# Varying a nanobody against a Microbispora NifU-like domain-containing protein

The target was a NifU-like domain-containing protein from Microbispora.

Target sequence: MTHDVAATGERIERLIAELTGEGARARAEELVREIVGLYGAGLERVMAIVTEAEVAGALRGLVEDPLVSGLLVLHDLHPLTTAERVRAALDGHPHGHGAELLSVEGGVVRLRLEGACGCPSSRKTVTESIERAIARVAPEVTRVDVESAVRDATPLLQIGRRPS

Starting nanobody, numbered sequentially along the chain: QVQLVESGGGMVQPGGSLRLSCAASGFTFRYYSMSWVRRAPGKGPEWVSTITLGGGKTSYADSVKGRFTISRDNAKNTLYLQMNSLKPEDTALYYCTADLFGTSPDDPEGFDYWGQGTQVTVSS

This is the structural model for those sequences.
């Protein structure tokens, strides 16, 4: 059984929708809210404890685990912003490390791809692969817009990049 | 948009003091280990000092121990370096740097973000 925050949420919504009678749905929603709230409070405490301990690699391990990272995002406890998570996914992607991140606003990521823009089917495949990588780390992103090549666009994250 | 903006550099005589500041924005400051790195004329980058996420641990290069003090204010997203008993060999461009979760301590090649630097010049 694979646990995934989005898929679990959808299953919960379907189960609630199958209940008949207005009182039944409202009570089920309240029950879910209480349980989710309790575990969210627990997760907040775990994050505080791990952060205070300053154990090398622990925070990275938590945010790199797909399930834990998804729960951190759900509860607004993730250490990284949406833009930071998107940038990290692009940097780790074979075709994304050269991508220019133009903006992250309201769940919409705008980016420009550099390099081989071969045939349309190759570009589509690369774009879909990048979209999947972003969705994996930033599920609050609802749309990824890949802009056509534009002369002289300045990268949003150029300031602060490590000198090499 | 990530920014690290250093300030507080300038010219000072040997034996003098300066306090550098670094204002951070565009990232979640409290989850980053923060460091100062300096680059003297004609030399590569030299790690100076690092402070952990919560400020509980600090470390210094041997060349600055006892003279420099690193500190941070997570409420103000600001990193500091108090430099006392300055020497001509402290002359350099001082960079503010950030390392997520502190996974690359003392290793400038592992630092994620870099400021533009502030010049410190120690001369008679």
């Amino acid at each position: 059984m694979t646990h995934d925050v989005a898929a679990t949420g959808e299953r919960i919504e379907r189960l609630i929708a199958e209940l008949t009678g207005e009182g039944a749905r409202a009570r089920a929603e309240e029950l879910v809210r209480e349980i989710v709230g309790l575990y969210g409070a627990g997760l907040e405490r775990v994050m505080a404890i791990v952060t205070e301990a300053e154990v090398a690699g622990a925070l990275r391990g938590l945010v790199e685990d797909p399930l834990v990272s998804g729960l951190l995002v759900l509860h607004d406890l993730h250490p990284l912003t949406t833009a930071e998570r998107v940038r990290a996914a692009l940097d780790g992607h074979p075709h994304g490390h050269g991508a220019e991140l133009l903006s992250v606003e309201g769940g919409v990521v705008r980016l420009r791809l550099e390099g081989a823009c071969g045939c349309p089917s190759s570009r589509k495949t690369v774009t879909e692969s990048i979209e999947r990588a972003i969705a994996r780390v930033a599920p609050e992103v609802t749309r990824v817009d890949v802009e056509s090549a534009v002369r002289d666009a300045t990268p949003l994250l150029q300031i602060g990049r490590r000198p090499s | 948009q990530v920014q690290l903006v250093e300030s507080g550099g300038g010219m000072v005589q040997p034996g003098g003091s300066l306090r550098l500041s670094c204002a951070a924005s565009g990232f979640t400051f409290r989850y980053y280990s923060m460091s100062w790195v300096r680059r003297a004329p004609g030399k590569g980058p030299e790690w100076v000092s690092t402070i952990t996420l919560g400020g509980g641990k600090t470390s210094y290069a041997d060349s600055v121990k006892g003279r420099f003090t690193i500190s941070r204010d997570n409420a103000k997203n600001t990193l500091y370096l108090q430099m006392n008993s300055l020497k001509p060999e402290d002359t350099a461009l001082y960079y503010c740097t950030a390392d997520l979760f502190g996974t690359s301590p003392d290793d400038p090649e592992g630092f994620d973000y870099w400021g533009q630097g502030t010049q410190v010049t120690v001369s008679s």

All structures and effects on binding here are a prediction model's best guesses, not measurements.

## Step 1: F27Y, Y31F and G110I

Together, F27Y, Y31F and G110I were a predicted loss, so the starting design remained the current lead. In CDR1, Y31 had rested against target T51, L59 and P79, and F27 had grazed target E84, while G110 in CDR3 had no consistent partner. The variant could not be placed reliably, leaving the cause unclear.

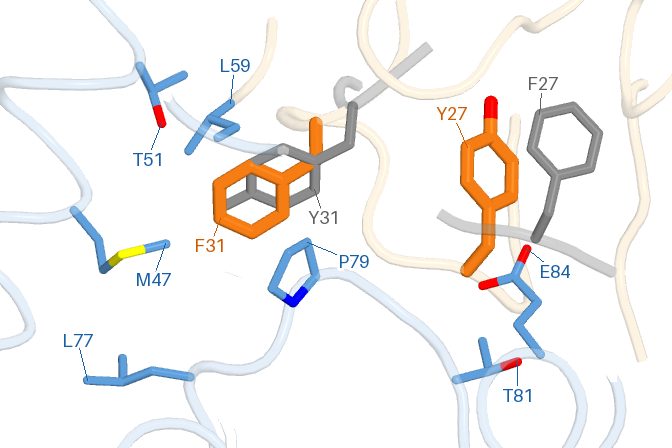
Y31F and F27Y, with old side chains in gray, new ones in orange and target residues, including T51, P79 and E84, in blue. Only one of the repeated predictions is pictured each time, with dashes for its possible hydrogen bonds; the text counts only contacts that most of the models share.

## Step 2: T52L and P108I

T52L with P108I ranked better, and both were carried forward. In CDR2, leucine kept threonine's contact with target E54 but gave up its hydrogen bond. Position 108 in CDR3 made no lasting contact either way, and binder T103 lost its hydrogen bond to target R60. These contacts do not explain the gain.

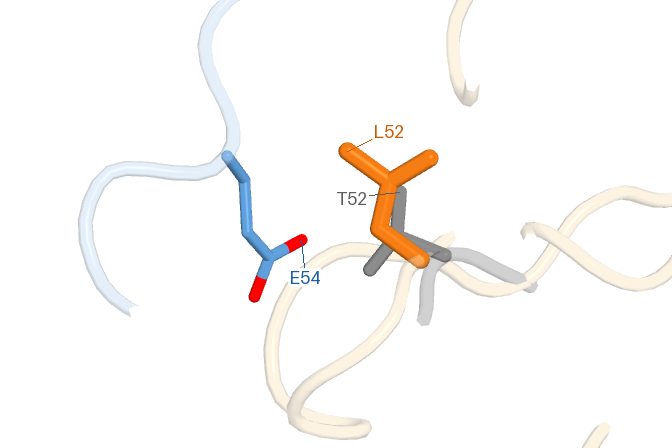
T52L beside target E54.

## Step 3: Y31W and L100D

Y31W and L100D brought a large predicted loss and were dropped. No dependable pose emerged. Tryptophan may have crowded the tyrosine's site, or aspartate may have put a charge where CDR3's L100 had met target L80 in the starting design.

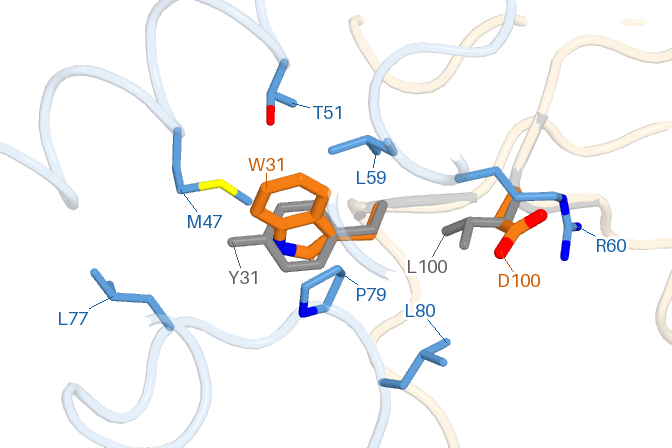
Y31W and L100D laid onto the earlier pose, near target M47, P79 and L80.

## Step 4: L53T and F101Y

L53T plus F101Y was predicted to be tolerated, ranking about level, and the current lead stayed. In CDR2, T53 traded leucine's packing against target T51 and E54 for a hydrogen bond to the T51 backbone. In CDR3, Y101 still lay against target R60 and added a backbone-to-backbone hydrogen bond with target G57. The extra bonds brought no net advantage.

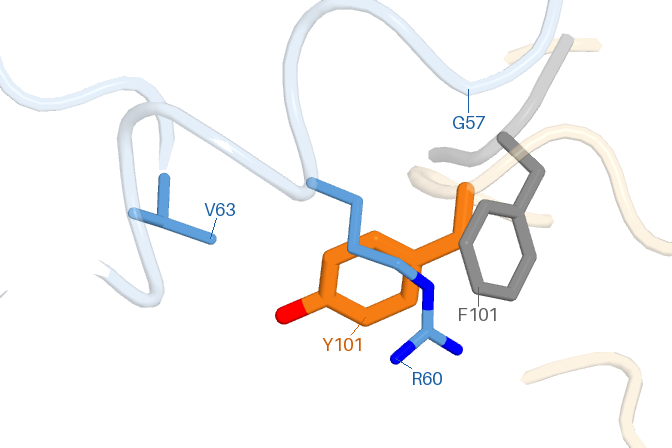
F101Y with target G57, R60 and V63.

## Step 5: T28S, Y31Q and L52K

The combination of T28S, Y31Q and L52K ranked far worse and was discarded. T28 had hydrogen-bonded to the target's P79 backbone, Y31 had covered a largely nonpolar patch, and L52 had touched target E54. Polar glutamine may have suited that patch poorly, but with three substitutions and no trustworthy pose, blame could not be assigned.

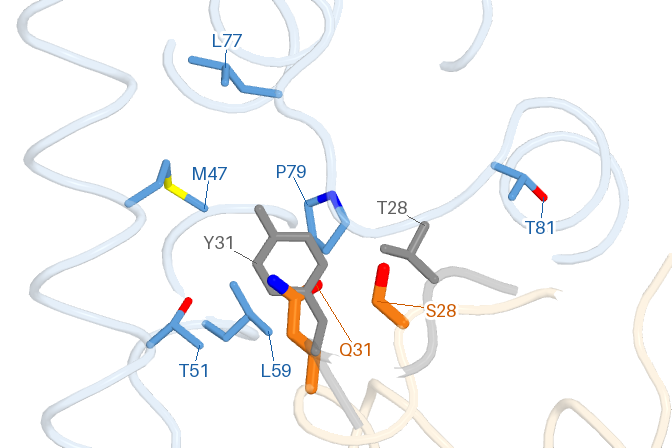
Y31Q and T28S near target T51, L59 and P79.

## Step 6: T28N

T28N alone was a predicted gain and joined the current lead. Threonine had hydrogen-bonded to the backbone of target P79. Asparagine bonded to the backbones of both H78 and P79 and also nestled against that proline, suggesting that its longer amide side chain fitted this target loop better.

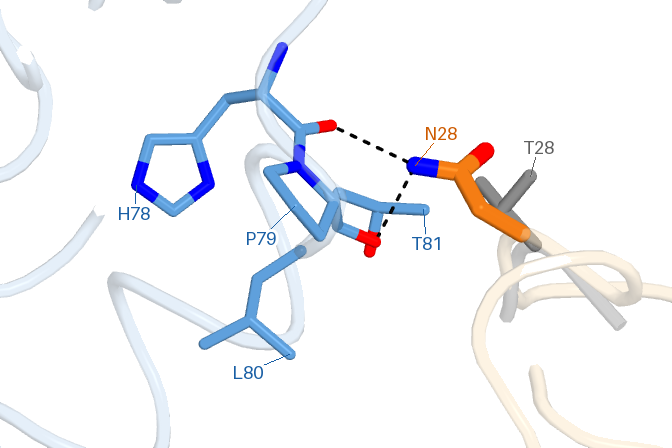
T28N beside target H78, P79, L80 and T81.

## Step 7: Y31V

Y31V was predicted to be severely damaging and was not kept. In the current lead, the tyrosine lay against target M47 and P79, whereas the valine variant found no convincing placement. Valine is hydrophobic, but perhaps too short to span those residues.

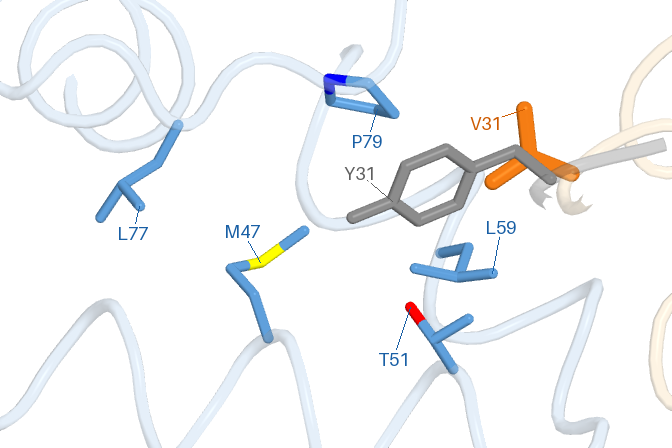
Y31V among target M47, T51, L59, L77 and P79.

## Step 8: Y31L, L52T and L53P

Y31L, L52T and L53P were predicted to be advantageous together, and all three entered the current lead. In a shifted pose, L31 kept tyrosine's contacts with target M47 and P79 and added T51. The restored T52 still touched target E54 and now hydrogen-bonded to target E52, while P53 took over leucine's contact with target T51.

Elsewhere, binder G54 gained a backbone hydrogen bond to target E52. Binder Y32 let go of target E84 to lean on P79 and bond to its backbone, as binder N28 lost both its contacts with that proline. The gain may reflect this whole rearrangement, and no single substitution can claim it.

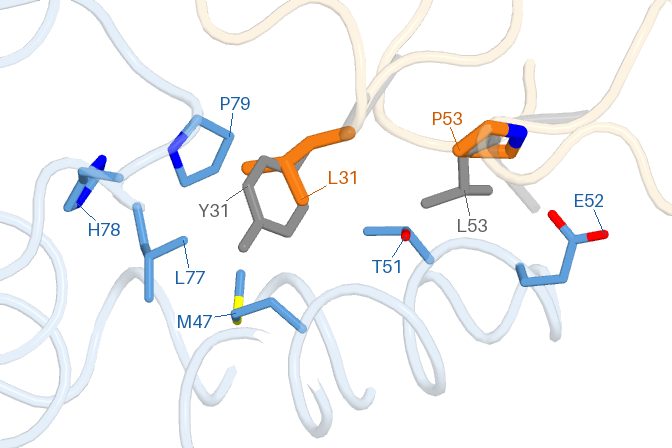
Y31L and L53P near target M47, T51, E52 and P79, with the old binder laid onto the new pose.

## Step 9: S33N, P53R and G54R

With S33N, P53R and G54R, the design ranked far worse and was set aside. R54 replaced glycine's backbone hydrogen bond to target E52 with a salt bridge, but R53 only brushed target T51, where proline had sat, and position 33 lost its faint contact with target E54. The pose moved, taking binder L31 off target M47 and T51. That lost packing may have outweighed the salt bridge and the contacts gained elsewhere.

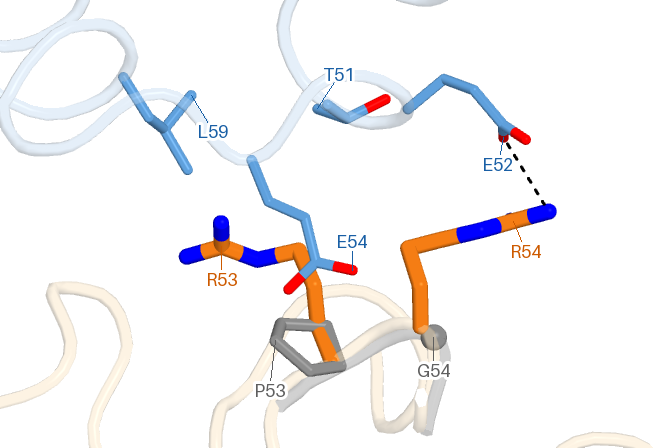
G54R and P53R near target T51, E52 and E54, with the old binder laid onto the new pose.

## Step 10: G54R, L100P and F111Y

G54R, L100P and F111Y gave a predicted loss, leaving the current lead unchanged. R54 kept the backbone bond to target E52 and formed a salt bridge with target E44. P100 met target L80 instead of leucine's partners, L59 and P79, and position 111 still had no stable contact. Again the pose shifted and binder L31 left target M47 and T51, a possible cause.

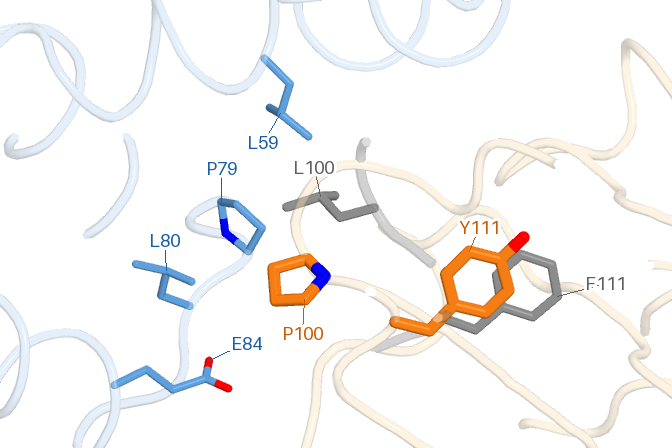
L100P and F111Y with target L59, P79, L80 and E84.

## Step 11: G54L

G54L by itself produced a large predicted loss and was rejected. Leucine preserved the backbone hydrogen bond to target E52 and added packing against target A48 and E52, so the contacts offer no explanation. This CDR2 position may need glycine's small size or backbone freedom, which would also fit both arginine variants.

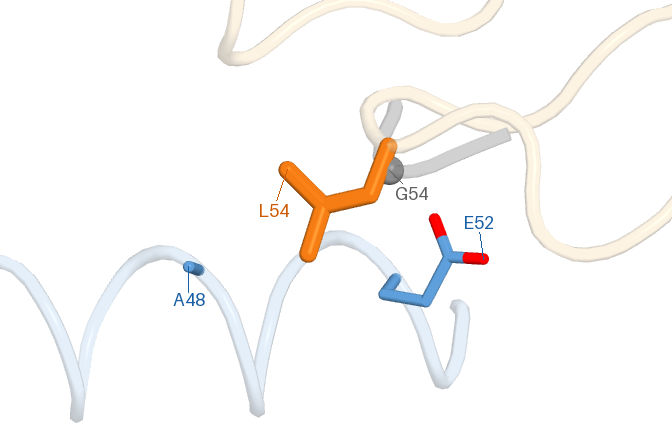
G54L beside target A48 and E52.

## Step 12: N28T, L31F and F111Y

N28T, L31F and F111Y were predicted to be roughly neutral as a set and were not adopted. T28 lost asparagine's hydrogen bond to the target's H78 backbone and only skimmed that loop. F31 held on to target M47 and T51, exchanging P79 for A48 and L77. Y111 found no regular partner, and binder Y113 lost its packing against target E84. Gains and losses may have cancelled.

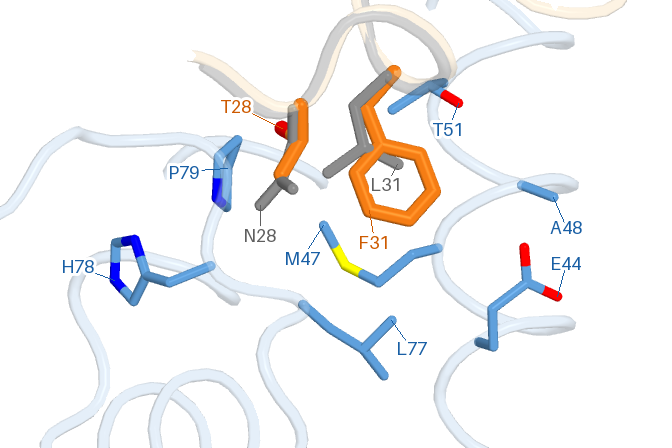
L31F and N28T near target M47, T51, L77 and H78.

## Step 13: P53L

P53L ranked far worse, so proline stayed. It had sat against target T51, and without it the binder could not be positioned with confidence. Leucine had served here in earlier leads, so proline's rigid backbone may matter specifically alongside binder L31 and T52.

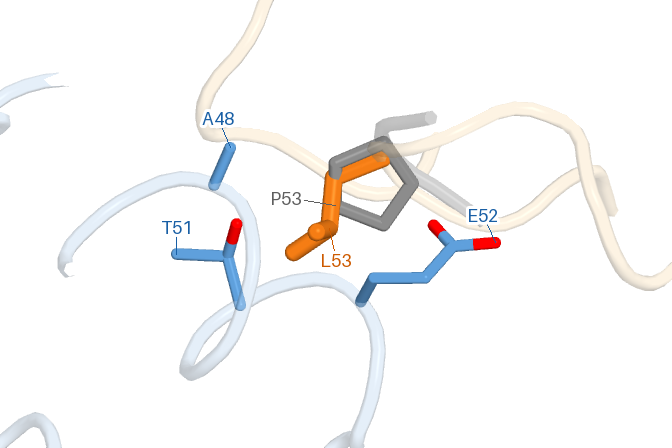
P53L laid onto the earlier pose, near target A48, T51 and E52.

## Step 14: N28T

On its own, N28T was predicted to be strongly damaging, and asparagine was retained. Both residues hydrogen-bonded to the target's H78 backbone, so that contact cannot account for the drop. The substitution had been tolerated in step 12, hinting that L31F, F111Y or both had compensated.

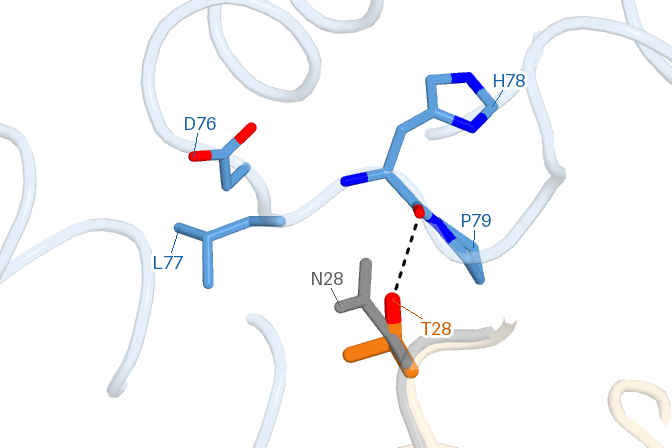
N28T beside target D76, L77, H78 and P79.

## Step 15: P53G and L100S

Pairing P53G with L100S led to a large predicted loss, and neither was kept. Glycine gave up proline's contact with target T51, and serine scarcely reached leucine's partners, target L59 and P79. Binder L31 slipped off target M47 and T51, and binder K57 lost its salt bridge to target E54. New contacts with target L77 and E52 apparently could not make up for this.

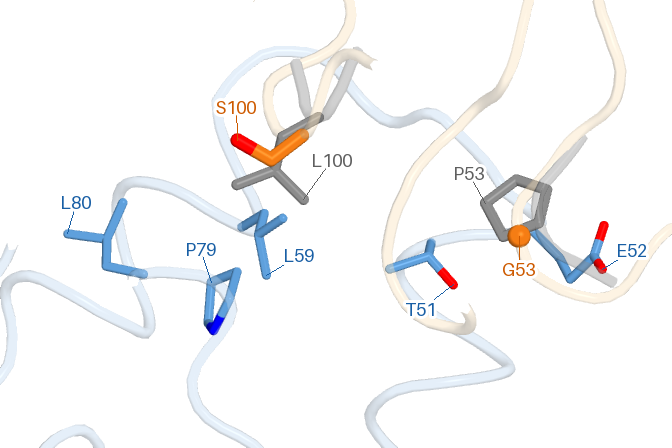
L100S and P53G near target T51, E52, L59 and P79.

## The final design: T28N, Y31L, L53P and P108I

The best design came from step 8. It ranked far better than the start, with a moderately confident predicted interface.

Final sequence: QVQLVESGGGMVQPGGSLRLSCAASGFNFRLYSMSWVRRAPGKGPEWVSTITPGGGKTSYADSVKGRFTISRDNAKNTLYLQMNSLKPEDTALYYCTADLFGTSPDDIEGFDYWGQGTQVTVSS

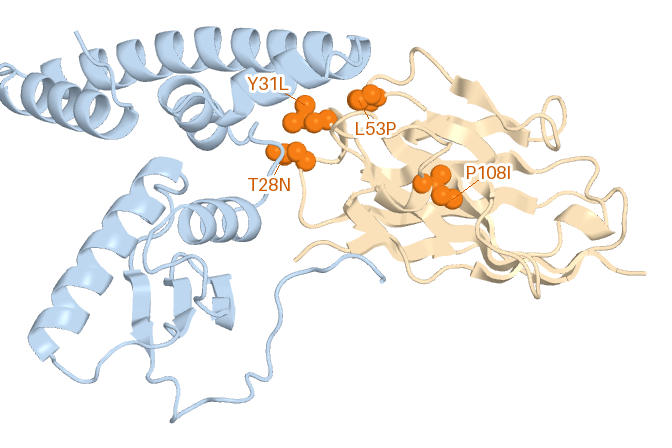
The final complex, with the target in pale blue, the binder in pale orange and side chains that differ from the start as orange spheres.

## What this target wants from a binder

The predictions favored nonpolar cover for target M47, T51, L59 and P79, supplied by binder L31, Y32, P53, L100 and F101. Position 31 accepted leucine, tyrosine or phenylalanine, depending on accompanying substitutions.

Around that patch, they favored polar partners: asparagine at binder position 28 for the target's H78 backbone, T52 and the backbones of G54 and G56 for target E52, K57 for target E54, and Y113 for target E84. Binder Y32, G56, K57 and Y113 were never varied, so their roles rest on modelled contacts alone.

Single substitutions argued against valine at 31 and, in the final design, threonine at 28 or leucine at 53 or 54. Tryptophan or glutamine at 31, arginine in CDR2 and replacements for L100 also ranked worse, though only tested in combinations. Overall, the predictions favored preserving the nonpolar contacts and CDR2's proline–glycine pair over adding bulk or salt bridges.